Biochemist: The target is a tRNA-binding domain-containing protein from Archaeoglobales, with this sequence: MKFEDIIELLRAKGYEVEYGLTISFDVSGETFKAFADAIAVVNGSRHILVKREEVARPLTPLERRTIAIARLFNVFGFAILTNEVEVSVLDVLNGKRVSIEEIPNADEVLLRQIDFDEEREKRIVAAIGSIRCSCCEDRCTI

The starting minibinder is: NRSYEKEWKQLFEDFEDHFQQFNKMLEWLKRNREKLKDKKFREYVRDYFRAFIKWFIRLIRRFLRLLRAQ

Backbone model:
Amino acid sequence: MKFEDIIELLRAKGYEVEYGLTISFDVSGETFKAFADAIAVVNGSRHILVKREEVARPLTPLERRTIAIARLFNVFGFAILTNEVEVSVLDVLNGKRVSIEEIPNADEVLLRQIDFDEEREKRIVAAIGSIRCSCCEDRCTI
Amino acid sequence: NRSYEKEWKQLFEDFEDHFQQFNKMLEWLKRNREKLKDKKFREYVRDYFRAFIKWFIRLIRRFLRLLRAQ
């Protein structure tokens, strides 16, 4: 399922969609940036985060990182991860893979608030990003 | 004498979190071995394992530093 198909689906379900968002945070003296390709919004509240990856990139090793990114963006509903061929839909509350049909219509959304260890989520995002950008400048966007 | 309780907690949390990811990747590979025919797929698997090894070495160094600080 392509990124554009996911966005079309979310708009058809009644979500508003914001694009190209970043957040910055520090872990052990290093600055990291996390990127969301899209965030679906209902009644002014963020509910679904979408991340786009390269074709053929395995999604499974990226799922926990994507949940962490969603939590750091204050998105507590779902995280959707695509490599343009496959799609993985993740429940941000419990971290489990669910089917895309479990995404509610916007008018049926029950907004969540999750207590989570923000610093632990930052360390999860940084661990993979740090490995890939160990000798680079501030170009480690995750 | 400082106990380093927070540093120990963080070390074990980081190990738990990344070991779970490693196990998920192994289970996925078992189900998807036929994808190893694809060169790009093999490169991503190699890069993942290489990254995990680098991370694990850093974890071991953190562990040794905490032992010395006791």
């Amino acid at each position: 399922m392509k990124f554009e198909d996911i966005i079309e689906l979310l708009r058809a379900k009644g979500y508003e969609v914001e694009y190209g968002l970043t957040i910055s945070f520090d872990v052990s003296g290093e600055t990291f940036k996390a990127f969301a390709d899209a965030i679906a919004v209902v009644n002014g509240s963020r509910h679904i985060l979408v991340k786009r990856e390269e074709v053929a990139r395995p999604l499974t090793p990226l799922e926990r990182r994507t949940i962490a990114i969603a939590r750091l963006f204050n998105v507590f509903g779902f995280a959707i991860l695509t490599n343009e061929v496959e799609v993985s839909v993740l429940d941000v509350l419990n971290g489990k893979r669910v089917s895309i049909e479990e995404i509610p219509n916007a008018d049926e959304v029950l907004l969540r608030q999750i207590d989570f260890d923000e610093e632990r989520e930052k360390r999860i995002v940084a661990a993979i990003g740090s490995i890939r950008c160990s000798c680079c400048e501030d170009r480690c966007t995750i | 004498n400082r106990s380093y309780e927070k540093e120990w907690k963080q070390l074990f949390e980081d190990f738990e979190d990344h070991f779970q990811q490693f196990n998920k990747m192994l289970e996925w590979l078992k189900r998807n071995r036929e994808k190893l025919k694809d060169k790009k797929f093999r490169e991503y698997v190699r890069d993942y394992f290489r990254a995990f090894i680098k991370w694990f070495i850093r974890l071991i160094r953190r562990f040794l530093r905490l032992l010395r600080a006791q």

Structural biologist: All the structures and binding effects here are computed, so they are informed estimates rather than measurements.

Biochemist: Met25, in the binder's first helix, rests against target Pro61. Is the p.Met25Phe mutant predicted to bind more strongly than the starting design, or more weakly?

Structural biologist: Neither; the two are predicted to bind about equally. Phenylalanine also rests on Pro61, which apparently accepts either nonpolar partner. The starting design remains the current lead.

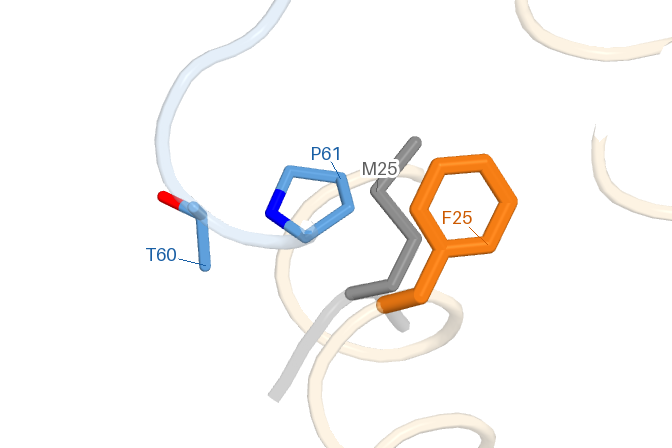
The p.Met25Phe swap beside target Thr60 and Pro61, with the old side chain gray, the new one orange and target residues blue. Dashes in these pictures mark polar contacts in a single prediction; the description keeps to bonds found in a majority of the models.

Biochemist: Binder Glu13, also in the first helix, forms salt bridges with target Arg120 and Arg123, though it lies near the target's like-charged Asp117. True or false: p.Glu13Ala is predicted to outperform the current lead.

Structural biologist: False, it is predicted to do far worse. Alanine only grazes Arg120, the binder shifts, and its Glu16 loses a bridge to Arg120 too. Pairing with the arginines probably outweighs any repulsion from Asp117.

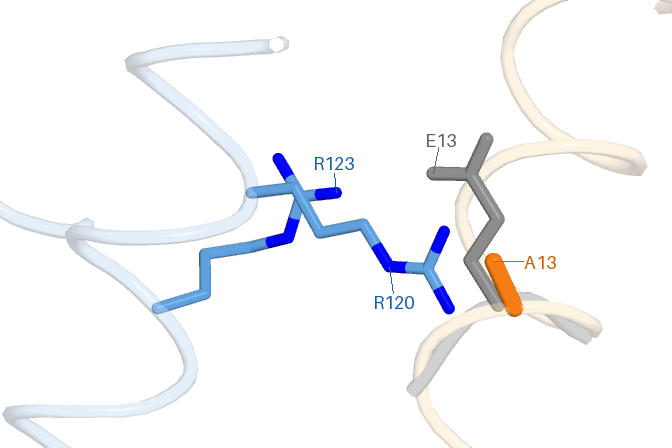
The p.Glu13Ala swap with target Arg120 and Arg123.

Biochemist: One turn along, binder Asp17 pairs with target Arg120 and lies against Ile124. What is the net effect of p.Asp17Glu on predicted binding?

Structural biologist: A large net loss, with no reliable placement of the binder. The charge is unchanged, so the extra methylene may be a poor fit between those target residues.

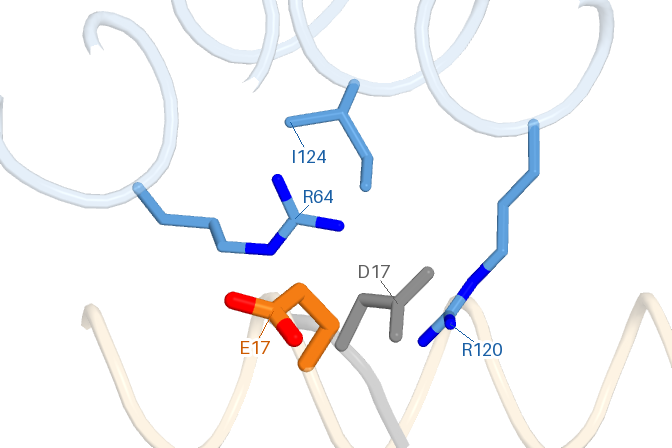
The p.Asp17Glu swap with target Arg64, Arg120 and Ile124.

Biochemist: Arg58, in the binder's second helix, only brushes target Ser130. Would you expect p.Arg58Tyr to destabilise the complex?

Structural biologist: No, the complex is likely stabilised, and this mutant becomes the current lead. Tyrosine hydrogen-bonds to Ser28 in a target loop. The binder resettles, bringing its Trp28 onto target Pro61 and Gln21 onto Ile128, while its His18 leaves Ala127. The new bond plausibly helps, though the repositioning may contribute.

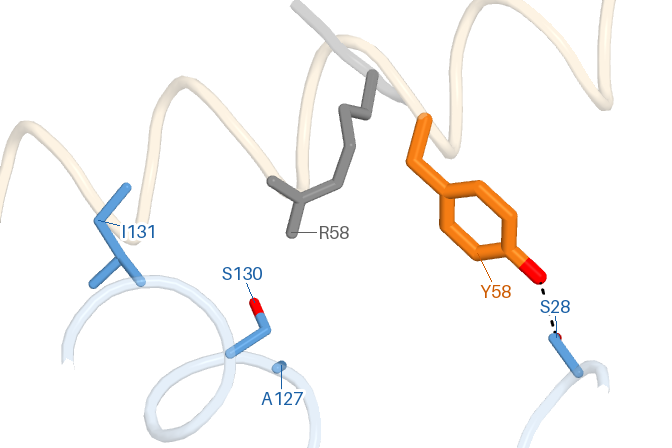
The p.Arg58Tyr swap with target Ser28, Ala127, Ser130 and Ile131.

Biochemist: That Trp28, in the binder's first helix, now covers target Pro58, Thr60 and Pro61. After p.Trp28Tyr, does the modelled binder attach better?

Structural biologist: No, it is predicted to attach much less well. Tyrosine keeps only Pro58, and the distant bridges from binder Glu13 to target Arg123 and Glu16 to Arg120 disappear. This proline-rich patch seems to need the broader indole ring.

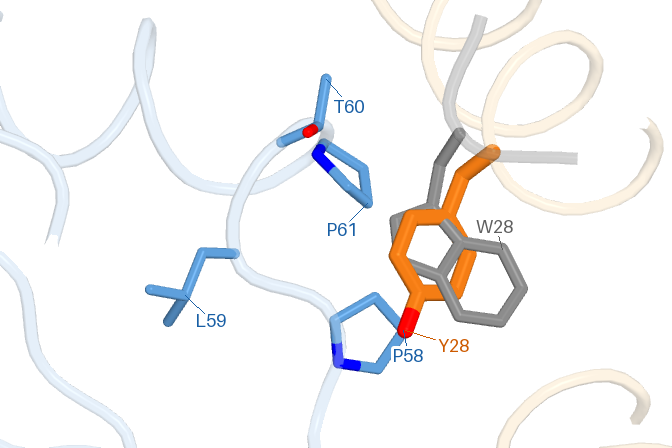
The p.Trp28Tyr swap with target Pro58, Leu59, Thr60 and Pro61.

Biochemist: Binder Tyr58 has its hydrogen bond to target Ser28. Which better describes the p.Tyr58Leu mutant in the predictions, a stronger binder than the current lead or a weaker one?

Structural biologist: A weaker one. Leucine has no hydroxyl and finds no lasting contact with the target, which suggests that hydrophobic bulk alone is insufficient here.

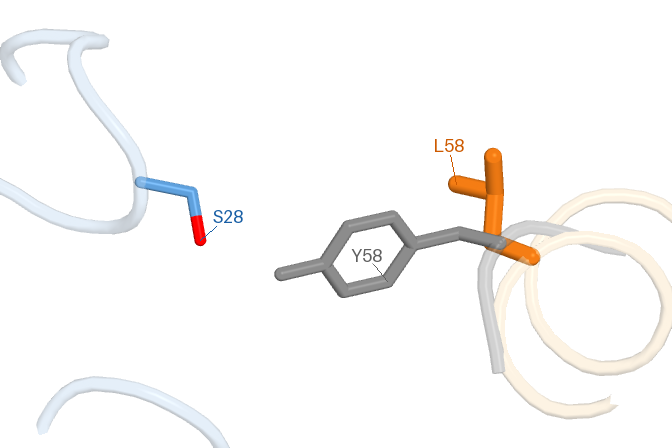
The p.Tyr58Leu swap with target Ser28.

Biochemist: Arg50, in the binder's second helix, has no persistent partner on the target. True or false: p.Arg50Phe would beat the current lead in predicted binding.

Structural biologist: False, they roughly tie. Phenylalanine finds no partner either, so this position probably contributes little to the interface. Nearby binder Tyr48 picks up contacts with target Pro58, without evident benefit, and the swap is left behind.

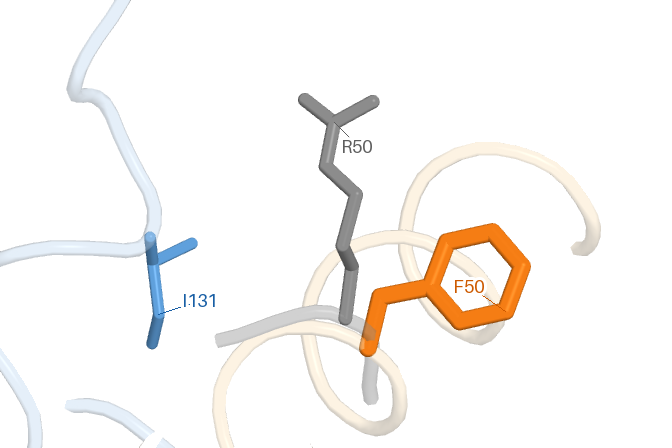
The p.Arg50Phe swap with target Ile131.

Biochemist: Gln10, early in the binder's first helix, just skims target Arg123. What does p.Gln10Glu do to computed binding overall?

Structural biologist: It has essentially no net effect. Glutamate leans against Arg123 but forms no salt bridge, which may be why the added charge brings no gain. The current lead keeps glutamine.

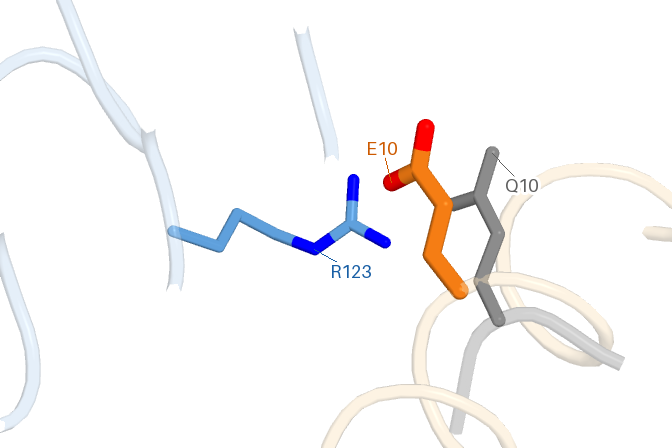
The p.Gln10Glu swap with target Arg123.

Biochemist: Binder Glu13 lies along target Arg120 as well as bridging to it and Arg123. Would you expect p.Glu13Met to destabilise the complex?

Structural biologist: Yes, it is likely to be greatly destabilised. Methionine still lies along Arg120 but cannot form salt bridges, and binder Glu16 loses its own bridge. Similar length without the charge appears inadequate.

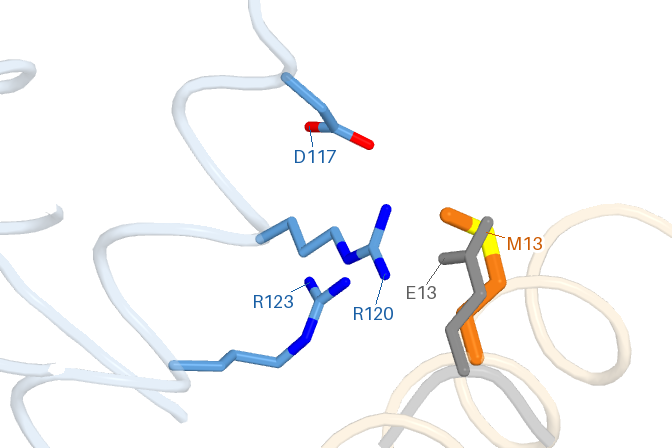
The p.Glu13Met swap with target Asp117, Arg120 and Arg123.

Biochemist: Next door, binder Asp14 both presses against target Arg123 and pairs with its charge. Is attachment predicted to improve after p.Asp14Met?

Structural biologist: No, predicted attachment is weaker. Methionine keeps the contact with Arg123 but loses the charge pairing, and binder Glu13 loses its bridge to target Arg120. The binder's acidic residues may hold one another in register.

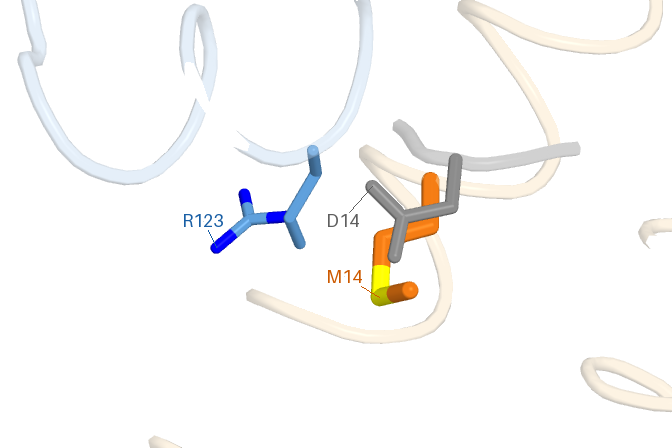
The p.Asp14Met swap with target Arg123.

Biochemist: Consider p.Glu13Tyr, which puts an aromatic ring where the binder's glutamate bridges target Arg120 and Arg123. Is that a stronger or a weaker binder in the predictions?

Structural biologist: A much weaker one, with no dependable binding arrangement. Aromatic rings can stack against arginine, but here that apparently cannot stand in for a carboxylate.

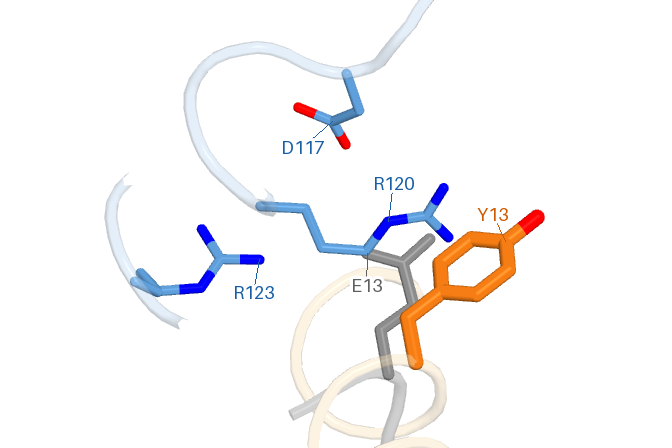
The p.Glu13Tyr swap with target Asp117, Arg120 and Arg123.

Biochemist: At the far end of the first helix, binder Lys35 forms a salt bridge with target Glu86. True or false: p.Lys35Glu is expected to bind better than the current lead.

Structural biologist: False, it is expected to bind far worse, and its position on the target becomes uncertain. Reversing the charge presumably turns attraction to Glu86 into repulsion.

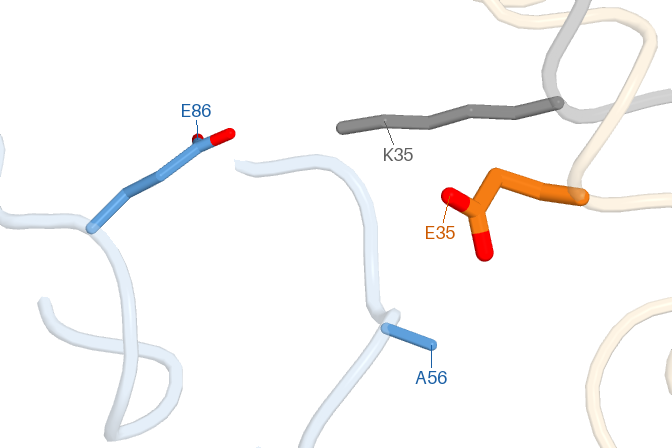
The p.Lys35Glu swap with target Ala56 and Glu86.

Biochemist: Back in the second helix, binder Tyr58 reaches across to target Ser28. What is the predicted net effect of p.Tyr58Pro?

Structural biologist: A large net loss in binding. Proline makes no sustained target contact, and binder Tyr44 loses its hydrogen bond to target Glu54. Like leucine, proline cannot bond to Ser28; it probably also distorts the helix, which would explain the heavier penalty.

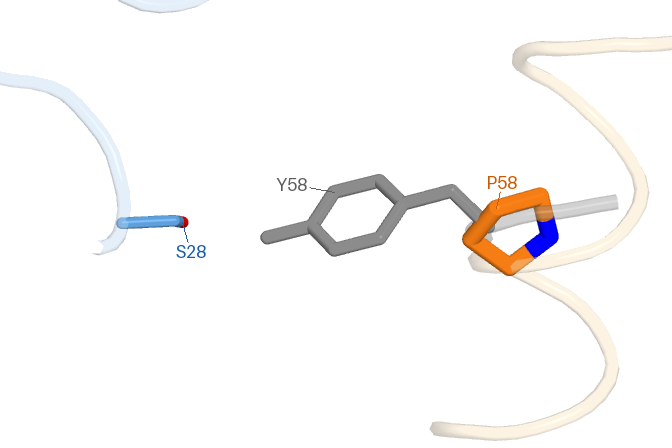
The p.Tyr58Pro swap with target Ser28.

Biochemist: With p.Glu13Ile, a branched hydrophobic residue replaces the binder glutamate that pairs with target Arg120 and Arg123. Would you expect that to destabilise the complex?

Structural biologist: Yes, it is likely severely destabilised, and no convincing arrangement emerges. As with alanine, methionine and tyrosine, the probable problem is the missing negative charge.

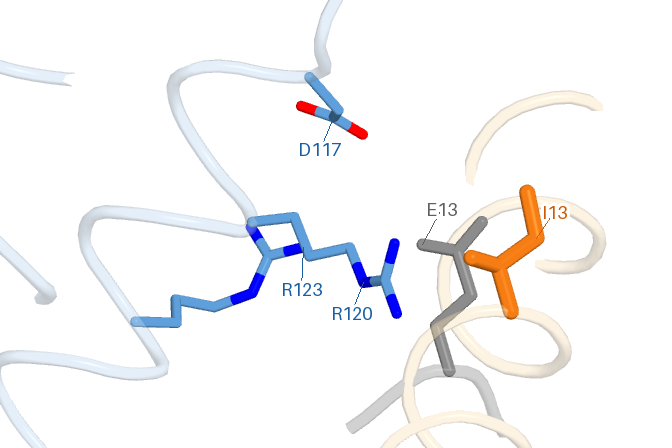
The p.Glu13Ile swap with target Asp117, Arg120 and Arg123.

Biochemist: Glu16, in the binder's first helix, also forms a salt bridge with target Arg120. Does the binder attach better in the predictions after p.Glu16Ala?

Structural biologist: No, it attaches less well. Alanine has no steady hold on the target; binder Glu13 also loses its bridge to Arg120, and Asp17 comes off target Ile124. Glu16 seems to support the acidic cluster, though losing it costs less than losing Glu13.

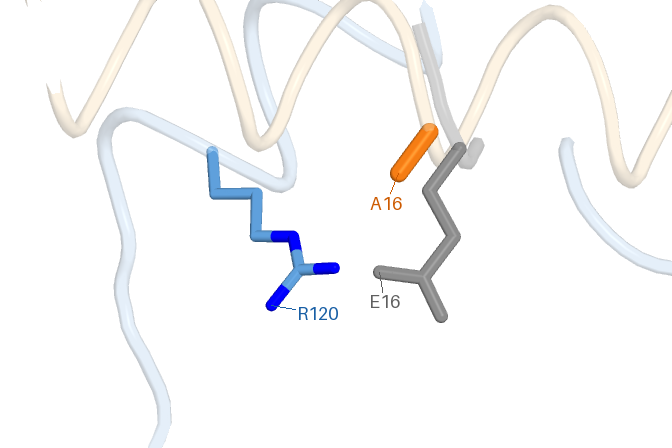
The p.Glu16Ala swap with target Arg120.

Biochemist: Binder Asp14 sits against target Arg123 in a salt bridge. Is the p.Asp14Gly mutant predicted to be a stronger binder or a weaker one?

Structural biologist: A far weaker one. Glycine no longer engages the target, the binder moves, and its Glu13 and Glu16 both lose their bridges to Arg120. Methionine at least touched Arg123, whereas glycine gives up both charge and contact and may loosen the helix.

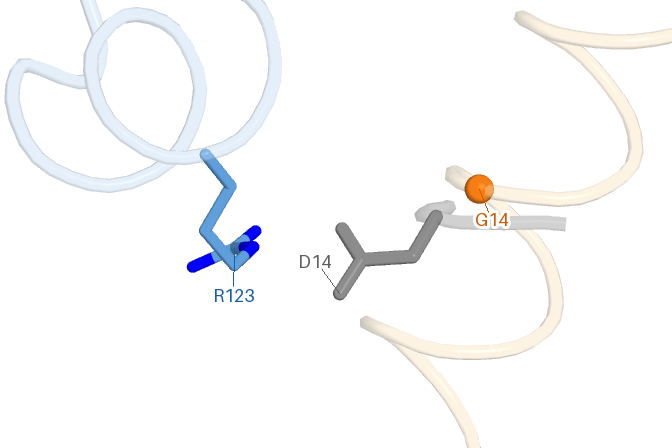
The p.Asp14Gly swap with target Arg123.

Biochemist: Binder Met25 still rests on target Pro61, but the current lead now carries Tyr58. True or false: in this background, p.Met25Phe is predicted to outperform it.

Structural biologist: True, and this mutant becomes the current lead. Phenylalanine again rests on Pro61. Binder Gln10 settles onto target Arg123, Tyr48 onto Arg57, and Gln21 moves from Ile128 to Arg64, while some other contacts lapse. The same swap was neutral earlier, so the repositioning that accompanies Tyr58 may suit the ring, although its own contact does not explain the gain.

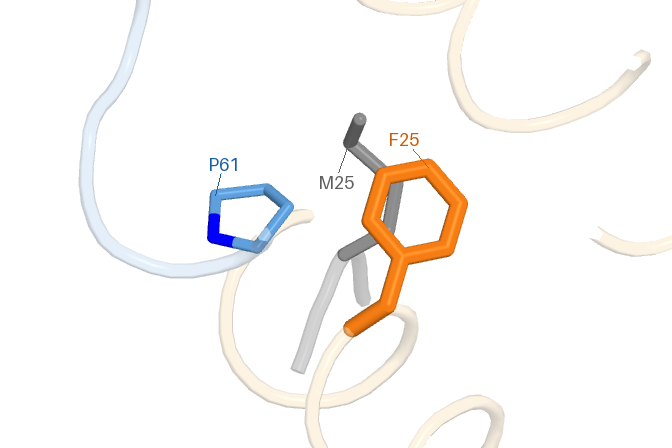
The p.Met25Phe swap with target Pro61.

Biochemist: In this lead, binder Glu13 still bridges target Arg120 and Arg123. What is the net effect on modelled binding of p.Glu13Asp, which keeps the charge but shortens the side chain?

Structural biologist: A large net loss. Aspartate pairs with Arg120 but no longer with Arg123, and binder Asp17 loses touch with target Ile124. The position appears to need glutamate's reach as well as its charge.

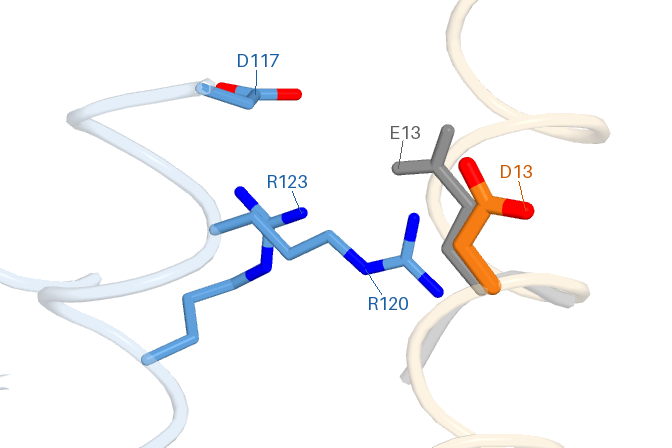
The p.Glu13Asp swap with target Asp117, Arg120 and Arg123.

Biochemist: Binder Gln10 now lies against target Arg123. Would you expect p.Gln10Asp to destabilise the complex?

Structural biologist: Yes, it is likely to be strongly destabilised. Aspartate leaves Arg123 and sits near the target's like-charged Asp117, while binder Glu13 loses both its salt bridges. Glutamate was tolerated here in the previous lead, so the trouble is probably a negative charge held on too short a side chain.

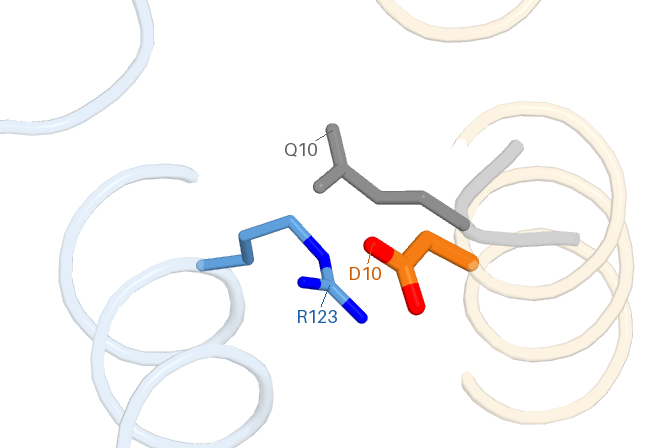
The p.Gln10Asp swap with target Arg123.

Biochemist: Which design comes out best overall?

Structural biologist: The p.Met25Phe/p.Arg58Tyr mutant, which is predicted to bind far better than the starting design and has a confidently modelled interface. Its sequence is: NRSYEKEWKQLFEDFEDHFQQFNKFLEWLKRNREKLKDKKFREYVRDYFRAFIKWFIYLIRRFLRLLRAQ

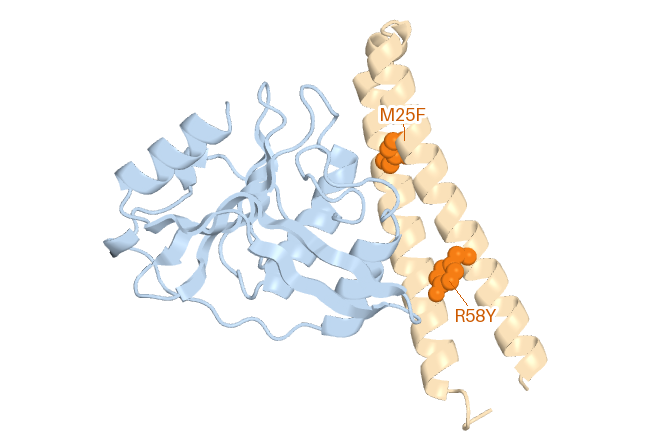
The whole final complex, with the target pale blue, the binder pale orange and the side chains that differ from the start as orange spheres.

Biochemist: What does this target want from a binder?

Structural biologist: The predictions favor an acidic face on the binder's first helix, set against the target helix bearing Arg120 and Arg123. Binder Glu13 spans both arginines, Asp14 pairs with Arg123, and Glu16 and Asp17 pair with Arg120. Length matters too, with glutamate preferred at 13 and aspartate at 17.

They also favor broad aromatic side chains over target Pro58 to Pro61, notably binder Trp28 and, with Tyr58 present, Phe25. At binder position 58, tyrosine is preferred, probably for its hydrogen bond to target Ser28. The second helix adds Phe41, Tyr44 and Tyr48 around target Pro58, and Ala51, Phe52 and Trp55 along target Ala126 to Ile131, though no swap tests their importance.

For predicted binding, avoid neutralising the acidic cluster, shrinking binder Trp28, or placing glycine at 14 or proline at 58. Also avoid aspartate at binder position 10, near target Asp117, and glutamate at 35, where it would presumably face target Glu86.